Target, the cytotoxic translational repressor of a toxin-antitoxin stability system, from Bacteroidota: MSFEVVITPVFKKLFKKLTKKYPSLKNELEVLIEKLSEEPDFGIPLGQNLYKIRISISSKNRGKSGGARVISFMLRREEEVYLVYIYDKSELDNLTKDEINSIIIELGLK

Starting design, an antibody Fv with heavy (H:) and light (L:) chains, each numbered sequentially: VH: QVQLVETGGGLVQPGGSLRLSCEASEIALENYRLTWVRQAPGKGLEWVSLITTSGETYLSDSLKGRFTVSRDNSKNTMNLEMNSLRAGDTAVYYCARVDTDDPSGIDVWGQGTTVTVSS VL: AIQLTQSPSSLSASVGDRVTITCQATHDIGNALNWYQQKPGKAPKLLIYDASNLHTGVPSRFSGSGFGTTFTFTISSLQPEDIATYFCHQLYSLPYIFGPGTKVEIK

A model of the two together, with the target as the first chain:
Amino acid sequence: MSFEVVITPVFKKLFKKLTKKYPSLKNELEVLIEKLSEEPDFGIPLGQNLYKIRISISSKNRGKSGGARVISFMLRREEEVYLVYIYDKSELDNLTKDEINSIIIELGLK
Amino acid sequence: QVQLVETGGGLVQPGGSLRLSCEASEIALENYRLTWVRQAPGKGLEWVSLITTSGETYLSDSLKGRFTVSRDNSKNTMNLEMNSLRAGDTAVYYCARVDTDDPSGIDVWGQGTTVTVSS
Amino acid sequence: AIQLTQSPSSLSASVGDRVTITCQATHDIGNALNWYQQKPGKAPKLLIYDASNLHTGVPSRFSGSGFGTTFTFTISSLQPEDIATYFCHQLYSLPYIFGPGTKVEIK
């Protein structure tokens, strides 16, 4: 059985802002959701069930890394993957582990 | 100058064990994900393992059950325990730092330590 | 798992030549591909990250391009010190996979 991909309120607000700038992100998210339902630990592990996933922004000027980043939180026992954060790499270099954990707590996931 | 130095390589018989260590200078390893990569004589690079800052470990599927990676942040080291060694494990073993989460890359490499598995 | 191929497996060129190496991935990996140089007896060095960005201190004759499944590495004017094996490396997801390498020699 595939994993449920849950769009969190924090992610939803950030994604809405980004798609106003970059409409192509809607298609990229649909592809990602399908991928995560089949491969819930997809991406690069950050530890503590957190993963970082790269998403392309096809219409954006190239920066050092370019594109967007998605932070996921995978709960294997519950068979759920939470999309907890998305950001434009050119506007934010990285989230710290403490910042991510604060978001997880705000969402009631810990 | 940031340096990683591997030790513990050597000649070992099939079925034997070795422990490799990677020690860093000029860098606190606790802030980085770390990886082992190996290279058989005349061959390409093969990923062995990753260990996160929190200590979660990921190994290449073919090495699970025989190899264990660990870190000791108080000694600023990473270790690779190798058991049930086979001829196919003969390689130079590099420890390396995975850069920050983004940009991601293996940007600091040790000189490597040689493991030879020979009867 | 994501697999990488490289072509050619080896090449010989003259000083000043343009050299092009291709890396192919079995899956769409976006721009998550790096290039490494390995000189004989030495550890690899990172040259290009995220398909097209030069790592600090890398000469401008090195460049990369590509997105998705096909990536190109170029040396615009080959120098004697560029004799090495060049590897692509995908960092889109674990397990990390390296290409088989391309050996570059001077004629």

Everything reported here is computational: the structures are predicted models, and each mutation's effect on binding is read from a computed interface score, not from an experiment.

## L:p.Gly30Ile

Problem: Position 30 lies in CDR-L1, where the starting design, our first baseline, has a glycine. What does a branched hydrophobic side chain do there?

Solution: The mutation is strongly favored by the calculation, and the mutant becomes the new baseline. L:Gly30 only grazes target Ser56, whereas L:Ile30 rests against target Arg54 and Ile55. L:Phe67 loses its contact with Ser56. The likely reason for the gain is the added hydrophobic surface, which glycine cannot supply.

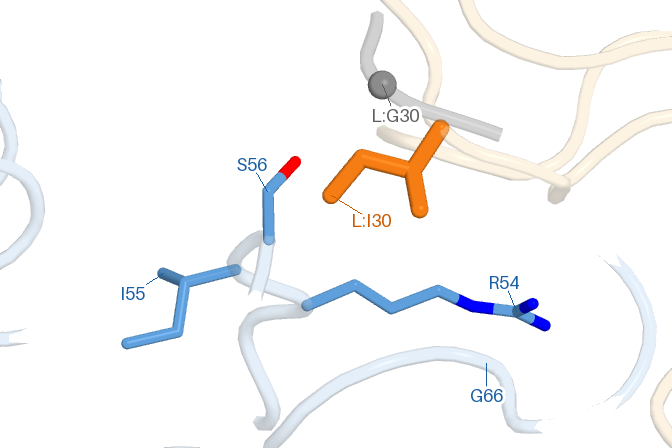
L:p.Gly30Ile beside target Arg54, Ile55, Ser56 and Gly66, with the old side chain in gray, the new one in orange and the target in blue. These views use one predicted model apiece and draw its polar contacts as dashes; the text goes by what most predictions agree on, which may be fewer bonds.

## H:p.Ser54Leu with H:p.Asp102Glu

Problem: One mutation puts a larger, greasy side chain in CDR-H2; the other lengthens an acid in CDR-H3 by one carbon. How does the pair fare?

Solution: The double mutant is predicted to be severely damaging, so the baseline stays. H:Leu54 does gain contact with target Gln48. H:Asp102 forms salt bridges with target Arg69 and Lys89, but H:Glu102 keeps only the one to Lys89. Losing a charge pair may explain part of the drop, though the two mutations are not separated.

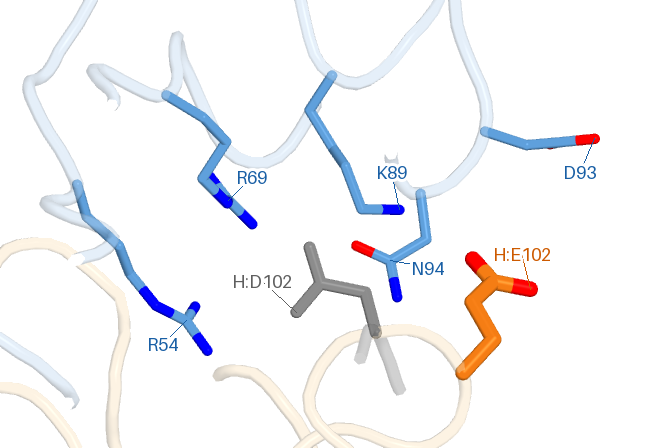
H:p.Asp102Glu with target Arg54, Arg69, Lys89, Asp93 and Asn94.

## H:p.Thr52Glu with L:p.Asp50Ser

Problem: Here a negative charge arrives in CDR-H2 while another leaves CDR-L2. Can the interface absorb the exchange?

Solution: The pair underperforms in silico by a wide margin and is not carried forward. In the baseline, H:Thr52 sits against target Gly47 and L:Asp50 forms a salt bridge with target Arg54. The mutant has no reliable modelled placement, so its new contacts are unknown. One plausible cost is that neutral serine cannot replace the salt bridge to Arg54.

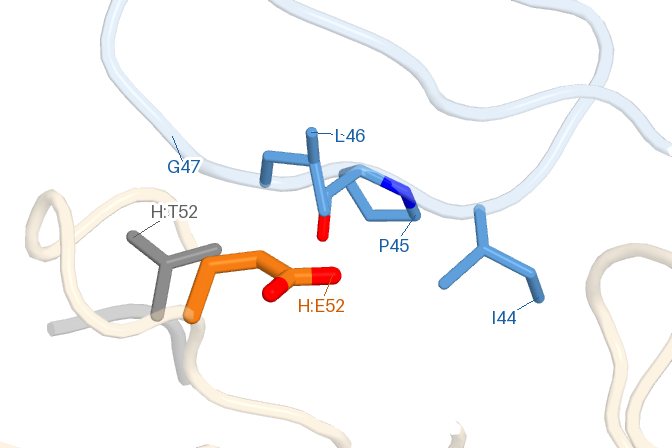
H:p.Thr52Glu laid onto the earlier design's pose, near target Ile44, Pro45, Leu46 and Gly47.

## H:p.Ser54Arg with H:p.Tyr58His

Problem: Both mutations fall in CDR-H2: a small polar residue becomes a long cation, and a tyrosine becomes a histidine. What happens to predicted binding?

Solution: It is expected to fall sharply, and the baseline is kept. H:Ser54 lightly meets target Gly47 and Gln48, while H:Tyr58 covers target Pro45 and hydrogen-bonds to target Tyr51. The model cannot place the mutant dependably. Arginine's bulk is a possible culprit, but this trial cannot tell the two changes apart.

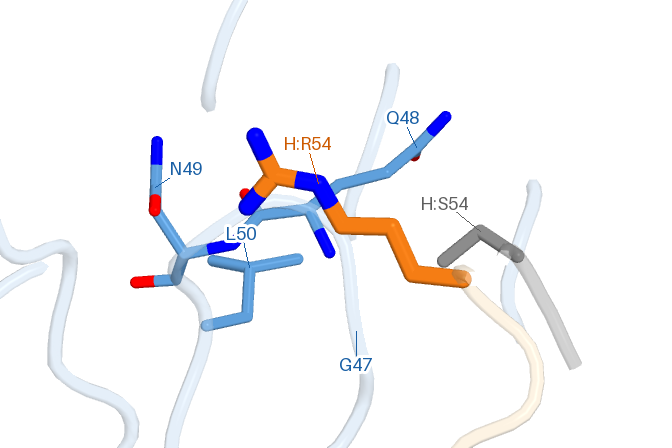
H:p.Ser54Arg laid onto the earlier design's pose, near target Gly47, Gln48, Asn49 and Leu50.

## H:p.Thr52Tyr with L:p.Ser52Asp

Problem: CDR-H2 position 52 now receives a large aromatic ring, and CDR-L2 position 52 receives an acid. Is there room for both?

Solution: This double mutant is heavily disfavored by the calculation; the baseline does not change. H:Thr52 lies against target Gly47, while L:Ser52 has no lasting target contact. No trustworthy pose emerges for the mutant. Tyrosine's size may be the trouble beside Gly47, although the new acid could also contribute.

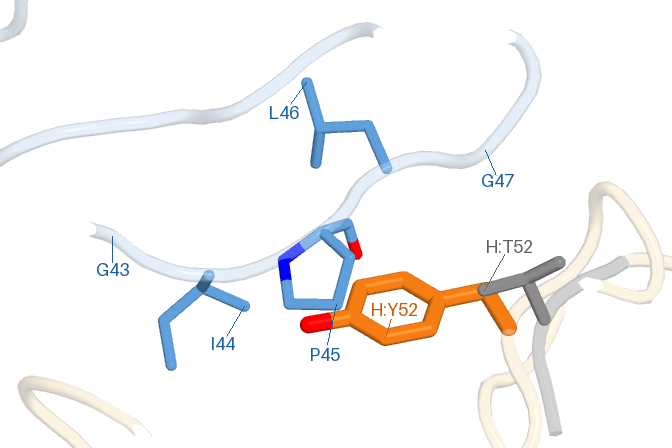
H:p.Thr52Tyr laid onto the earlier design's pose, near target Gly43, Ile44, Pro45, Leu46 and Gly47.

## L:p.Ser93Thr

Problem: In CDR-L3, serine and threonine share a hydroxyl and differ by one methyl group. Does that small addition matter?

Solution: It does: the mutant outperforms the baseline in silico and replaces it. L:Ser93 makes only light contact with target Phe42, Gly43 and Ile44. L:Thr93 settles against Phe42 and Gly43, and its side chain hydrogen-bonds to the backbone of Gly43. The extra methyl probably helps fill the contact while the hydroxyl is retained.

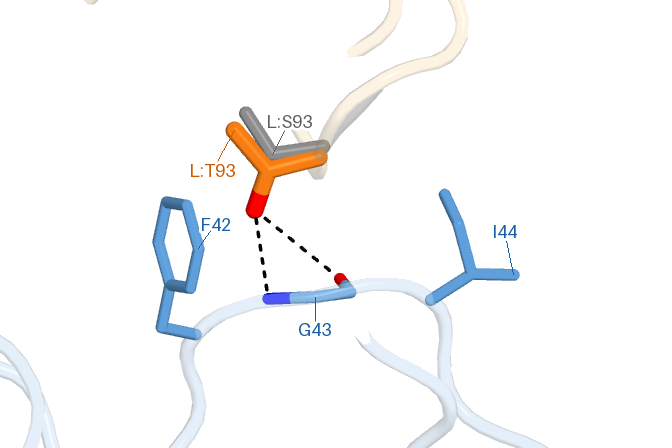
L:p.Ser93Thr with target Phe42, Gly43 and Ile44.

## H:p.Glu56Asp with L:p.Tyr92Leu

Problem: A CDR-H2 acid is shortened, and a CDR-L3 aromatic becomes aliphatic. What is the combined effect?

Solution: Together they are predicted to be advantageous, and both are carried forward. H:Asp56 preserves the contact with target Gly47 and the side-chain hydrogen bond to the backbone of Gln48. L:Leu92 still covers target Phe42 and Arg54. L:Tyr96 gains contact with target Ile44, while H:Tyr58 loses its hydrogen bond to Tyr51. These largely conserved contacts do not explain the gain or show which mutation supplies it.

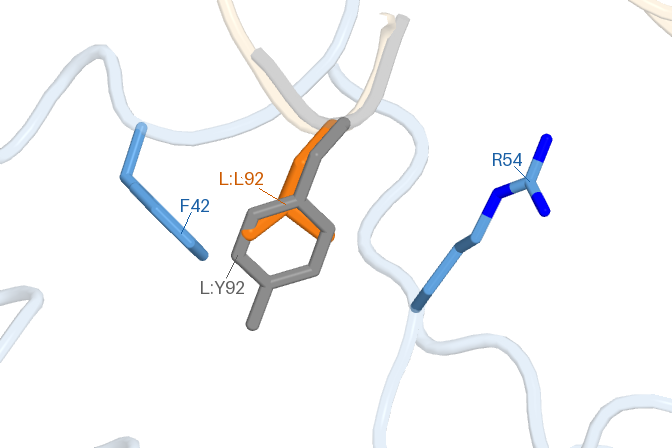
L:p.Tyr92Leu with target Phe42 and Arg54.

## L:p.Ala32Met

Problem: Alanine 32 in CDR-L1 is small. Would a longer hydrophobic side chain serve better?

Solution: No; this single mutation is expected to reduce affinity drastically, so alanine remains in the baseline. L:Ala32 sits directly against target Arg54, and the methionine mutant gets no dependable placement. With only one change made, the loss belongs to this position. Methionine is probably too large here.

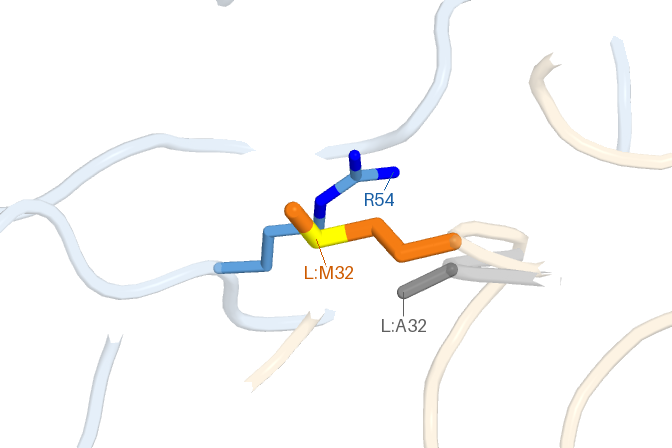
L:p.Ala32Met laid onto the earlier design's pose, near target Arg54.

## H:p.Arg33Ser with H:p.Ser54Thr

Problem: A long cation in CDR-H1 is cut back to serine while CDR-H2 gains a methyl group. Where does the balance fall?

Solution: The double mutant is favored by the calculation and becomes the baseline. H:Arg33 gives up a side-chain hydrogen bond to the backbone of target Pro45, and H:Ser33 has no lasting contact. H:Thr54 remains against target Gln48. Elsewhere, H:Thr100 reaches target Leu46 and, through its own backbone, hydrogen-bonds to Lys52; H:Asp102 now touches Arg69. Those CDR-H3 gains may outweigh the lost bond, but credit cannot be divided.

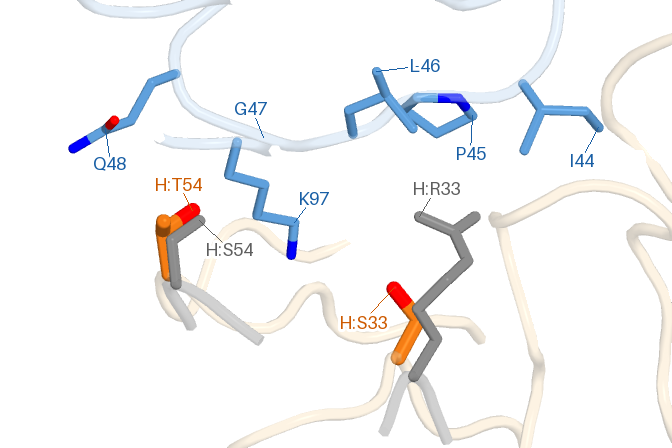
H:p.Ser54Thr and H:p.Arg33Ser with target Ile44, Pro45, Leu46, Gly47, Gln48 and Lys97.

## H:p.Tyr58His

Problem: Histidine returns to CDR-H2 position 58, this time alone. How does it compare with tyrosine?

Solution: It is predicted to be tolerated, with essentially no change, and the baseline keeps tyrosine. Both side chains rest against target Pro45, and H:Thr52 also picks up contact with Pro45 in the mutant. Either ring seems able to cover the proline. This result makes histidine a less likely cause of the earlier failure alongside H:p.Ser54Arg, though the background has since changed.

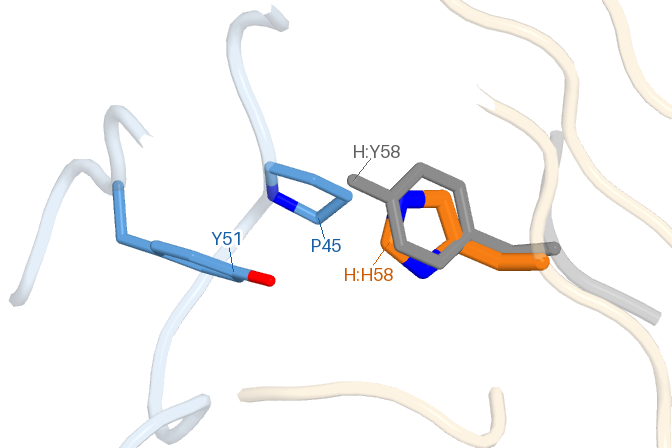
H:p.Tyr58His with target Pro45 and Tyr51.

## H:p.Asp56Tyr with L:p.Ala32Glu

Problem: One mutation swaps a CDR-H2 acid for a bulky aromatic; the other puts an acid in CDR-L1, where target Arg54 is close. Does the new charge pay off?

Solution: The pair is predicted to be profoundly damaging, and the baseline stands. H:Asp56 touches target Gly47 and uses its side chain to hydrogen-bond to the backbone of Gln48; L:Ala32 sits against Arg54. Neither replacement can be placed with confidence. Tyrosine lacks the acid's carboxylate, a possible cost, but the loss cannot be assigned to one mutation.

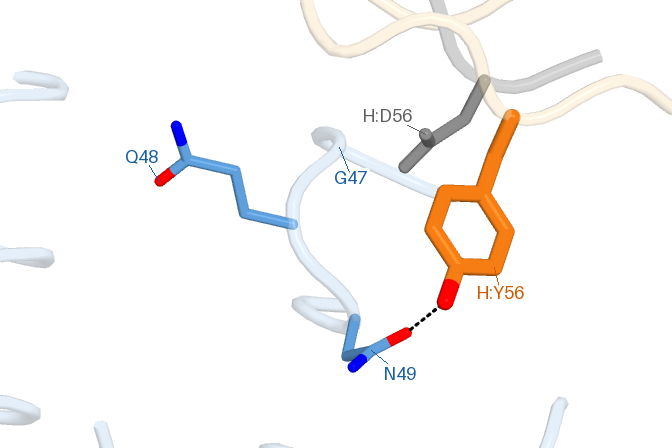
H:p.Asp56Tyr with target Gly47, Gln48 and Asn49.

## H:p.Thr100Asn

Problem: In CDR-H3, does a polar amide do the job of threonine?

Solution: About equally well: the calculation sees no meaningful difference, and threonine stays. H:Asn100 keeps both the contact with target Leu46 and the backbone hydrogen bond to Lys52. H:Asp101 gains a salt bridge with Lys52, while H:Thr53 loses its hydrogen bond to Lys97 and H:Asp102 loses its contact and salt bridge with Arg69. The gains and losses may roughly cancel.

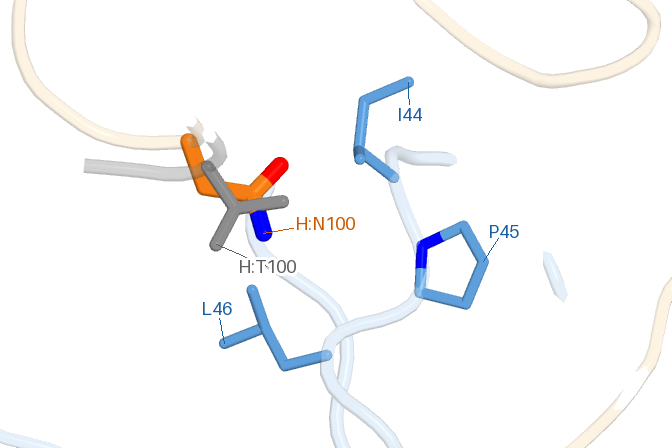
H:p.Thr100Asn with target Ile44, Pro45 and Leu46.

## L:p.Ala32Tyr with L:p.Ser52Gly

Problem: Tyrosine would offer CDR-L1 position 32 far more surface, while CDR-L2 loses a small side chain. How does the pair compare with the baseline?

Solution: The double mutant underperforms badly in silico and is dropped. L:Ala32 touches only target Arg54; L:Tyr32 reaches Phe42 as well and hydrogen-bonds to the backbone of Arg54. L:Ser52 had merely brushed target Gly63. Yet the whole pose shifts, and H:Thr53 loses its hydrogen bond to Lys97. The larger ring may force that shift, at a cost its own contacts do not repay.

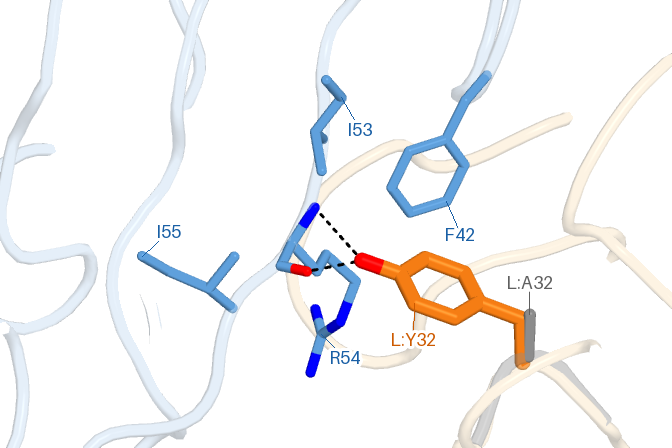
L:p.Ala32Tyr, with the old binder laid onto the new pose, near target Phe42, Ile53, Arg54 and Ile55.

## H:p.Thr54Gln with L:p.Asn31Tyr

Problem: Two polar residues, one in CDR-H2 and one in CDR-L1, give way to larger ones. Does the extra reach help?

Solution: The pair is disfavored by the calculation, and the baseline holds. H:Gln54 stays against target Gln48. L:Asn31 hydrogen-bonds to target Arg54; L:Tyr31 instead spreads over Arg54, Ser56, Gly66 and Gly67, with hydrogen bonds to Arg69 and the backbone of Ile55. However, L:Ala32 loses Arg54, and H:Asp102 loses its backbone hydrogen bond to Asn94. The added contacts do not explain the poorer result, and the mutations are not separated.

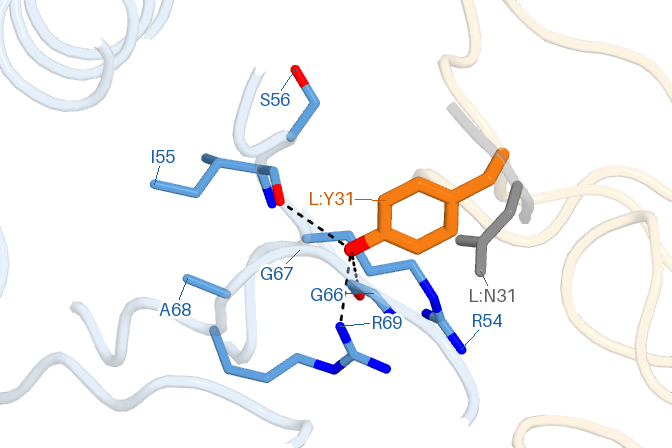
L:p.Asn31Tyr with target Arg54, Ile55, Ser56, Gly66, Gly67, Ala68 and Arg69.

## H:p.Tyr58Lys with L:p.Leu91Glu

Problem: CDR-H2 position 58 trades its ring for a flexible cation, and CDR-L3 gains an acid. What is the net result?

Solution: The combination is predicted to be tolerated, with no clear gain, so it is not adopted. H:Lys58 still covers target Pro45 and adds contact and a hydrogen bond with Tyr51. L:Glu91, like L:Leu91, stays at the fringe near Ile44 and Arg54. H:Thr100 exchanges its Leu46 contact for one with Ile44. Lysine's long chain may make up for the lost ring.

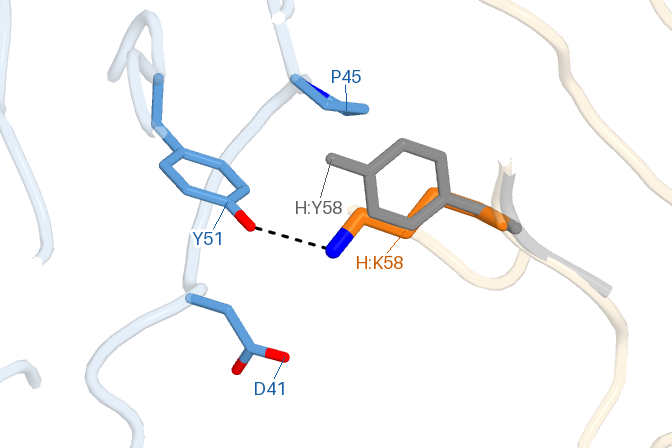
H:p.Tyr58Lys with target Asp41, Pro45 and Tyr51.

## H:p.Thr53Asp

Problem: H:Thr53 in CDR-H2 hydrogen-bonds to a target lysine. Is a full negative charge an improvement on a hydroxyl?

Solution: In silico the two are nearly level, and the baseline keeps threonine. The lysine is target Lys97, and H:Asp53 turns the hydrogen bond into a salt bridge. Meanwhile, H:Asp102 loses its contact with Arg69, which may offset the stronger charge pairing.

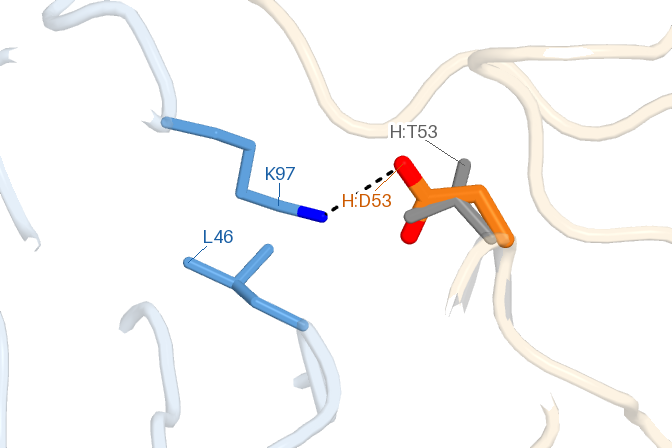
H:p.Thr53Asp with target Leu46 and Lys97.

## The final design

The overall best is the baseline with L:Ile30, L:Thr93, H:Asp56, L:Leu92, H:Ser33 and H:Thr54, predicted to bind far more strongly than the starting design: VH: QVQLVETGGGLVQPGGSLRLSCEASEIALENYSLTWVRQAPGKGLEWVSLITTTGDTYLSDSLKGRFTVSRDNSKNTMNLEMNSLRAGDTAVYYCARVDTDDPSGIDVWGQGTTVTVSS VL: AIQLTQSPSSLSASVGDRVTITCQATHDIINALNWYQQKPGKAPKLLIYDASNLHTGVPSRFSGSGFGTTFTFTISSLQPEDIATYFCHQLLTLPYIFGPGTKVEIK

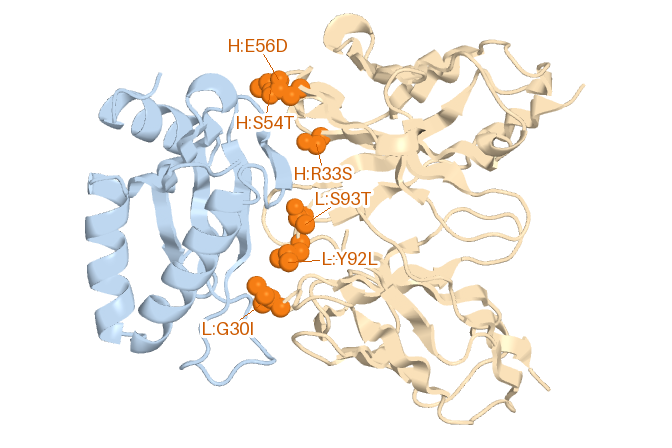
The whole final complex, with the target in pale blue, the binder in pale orange and the side chains that differ from the start as orange spheres.

## What this target wants from a binder

The predictions favor a binder that meets the target's basic residues with acids and covers its Phe42–Gly47 stretch with well-fitted side chains. H:Asp102 and L:Asp50 engage Lys52, Arg54 and Arg69. Both mutants that altered these acids fare much worse, though each carried a second mutation.

On the light chain, position 30 favors isoleucine over glycine, and position 93 favors threonine over serine. Position 32 should stay small: methionine fails alone, and glutamate and tyrosine fail in pairs.

In CDR-H2, threonine at 52 and a short acid at 56 look suitable, as does threonine at 54. Larger replacements at all three appear only in losing pairs, so that caution is provisional. Position 58 is more forgiving: tyrosine and histidine come out alike, and lysine is tolerated alongside a second mutation. Threonine and aspartate are roughly equivalent at H:53, as are threonine and asparagine at H:100.

Above all, avoid judging a mutation by contact count. L:Tyr32 and L:Tyr31 both add contacts, yet the mutants carrying them are predicted to be worse.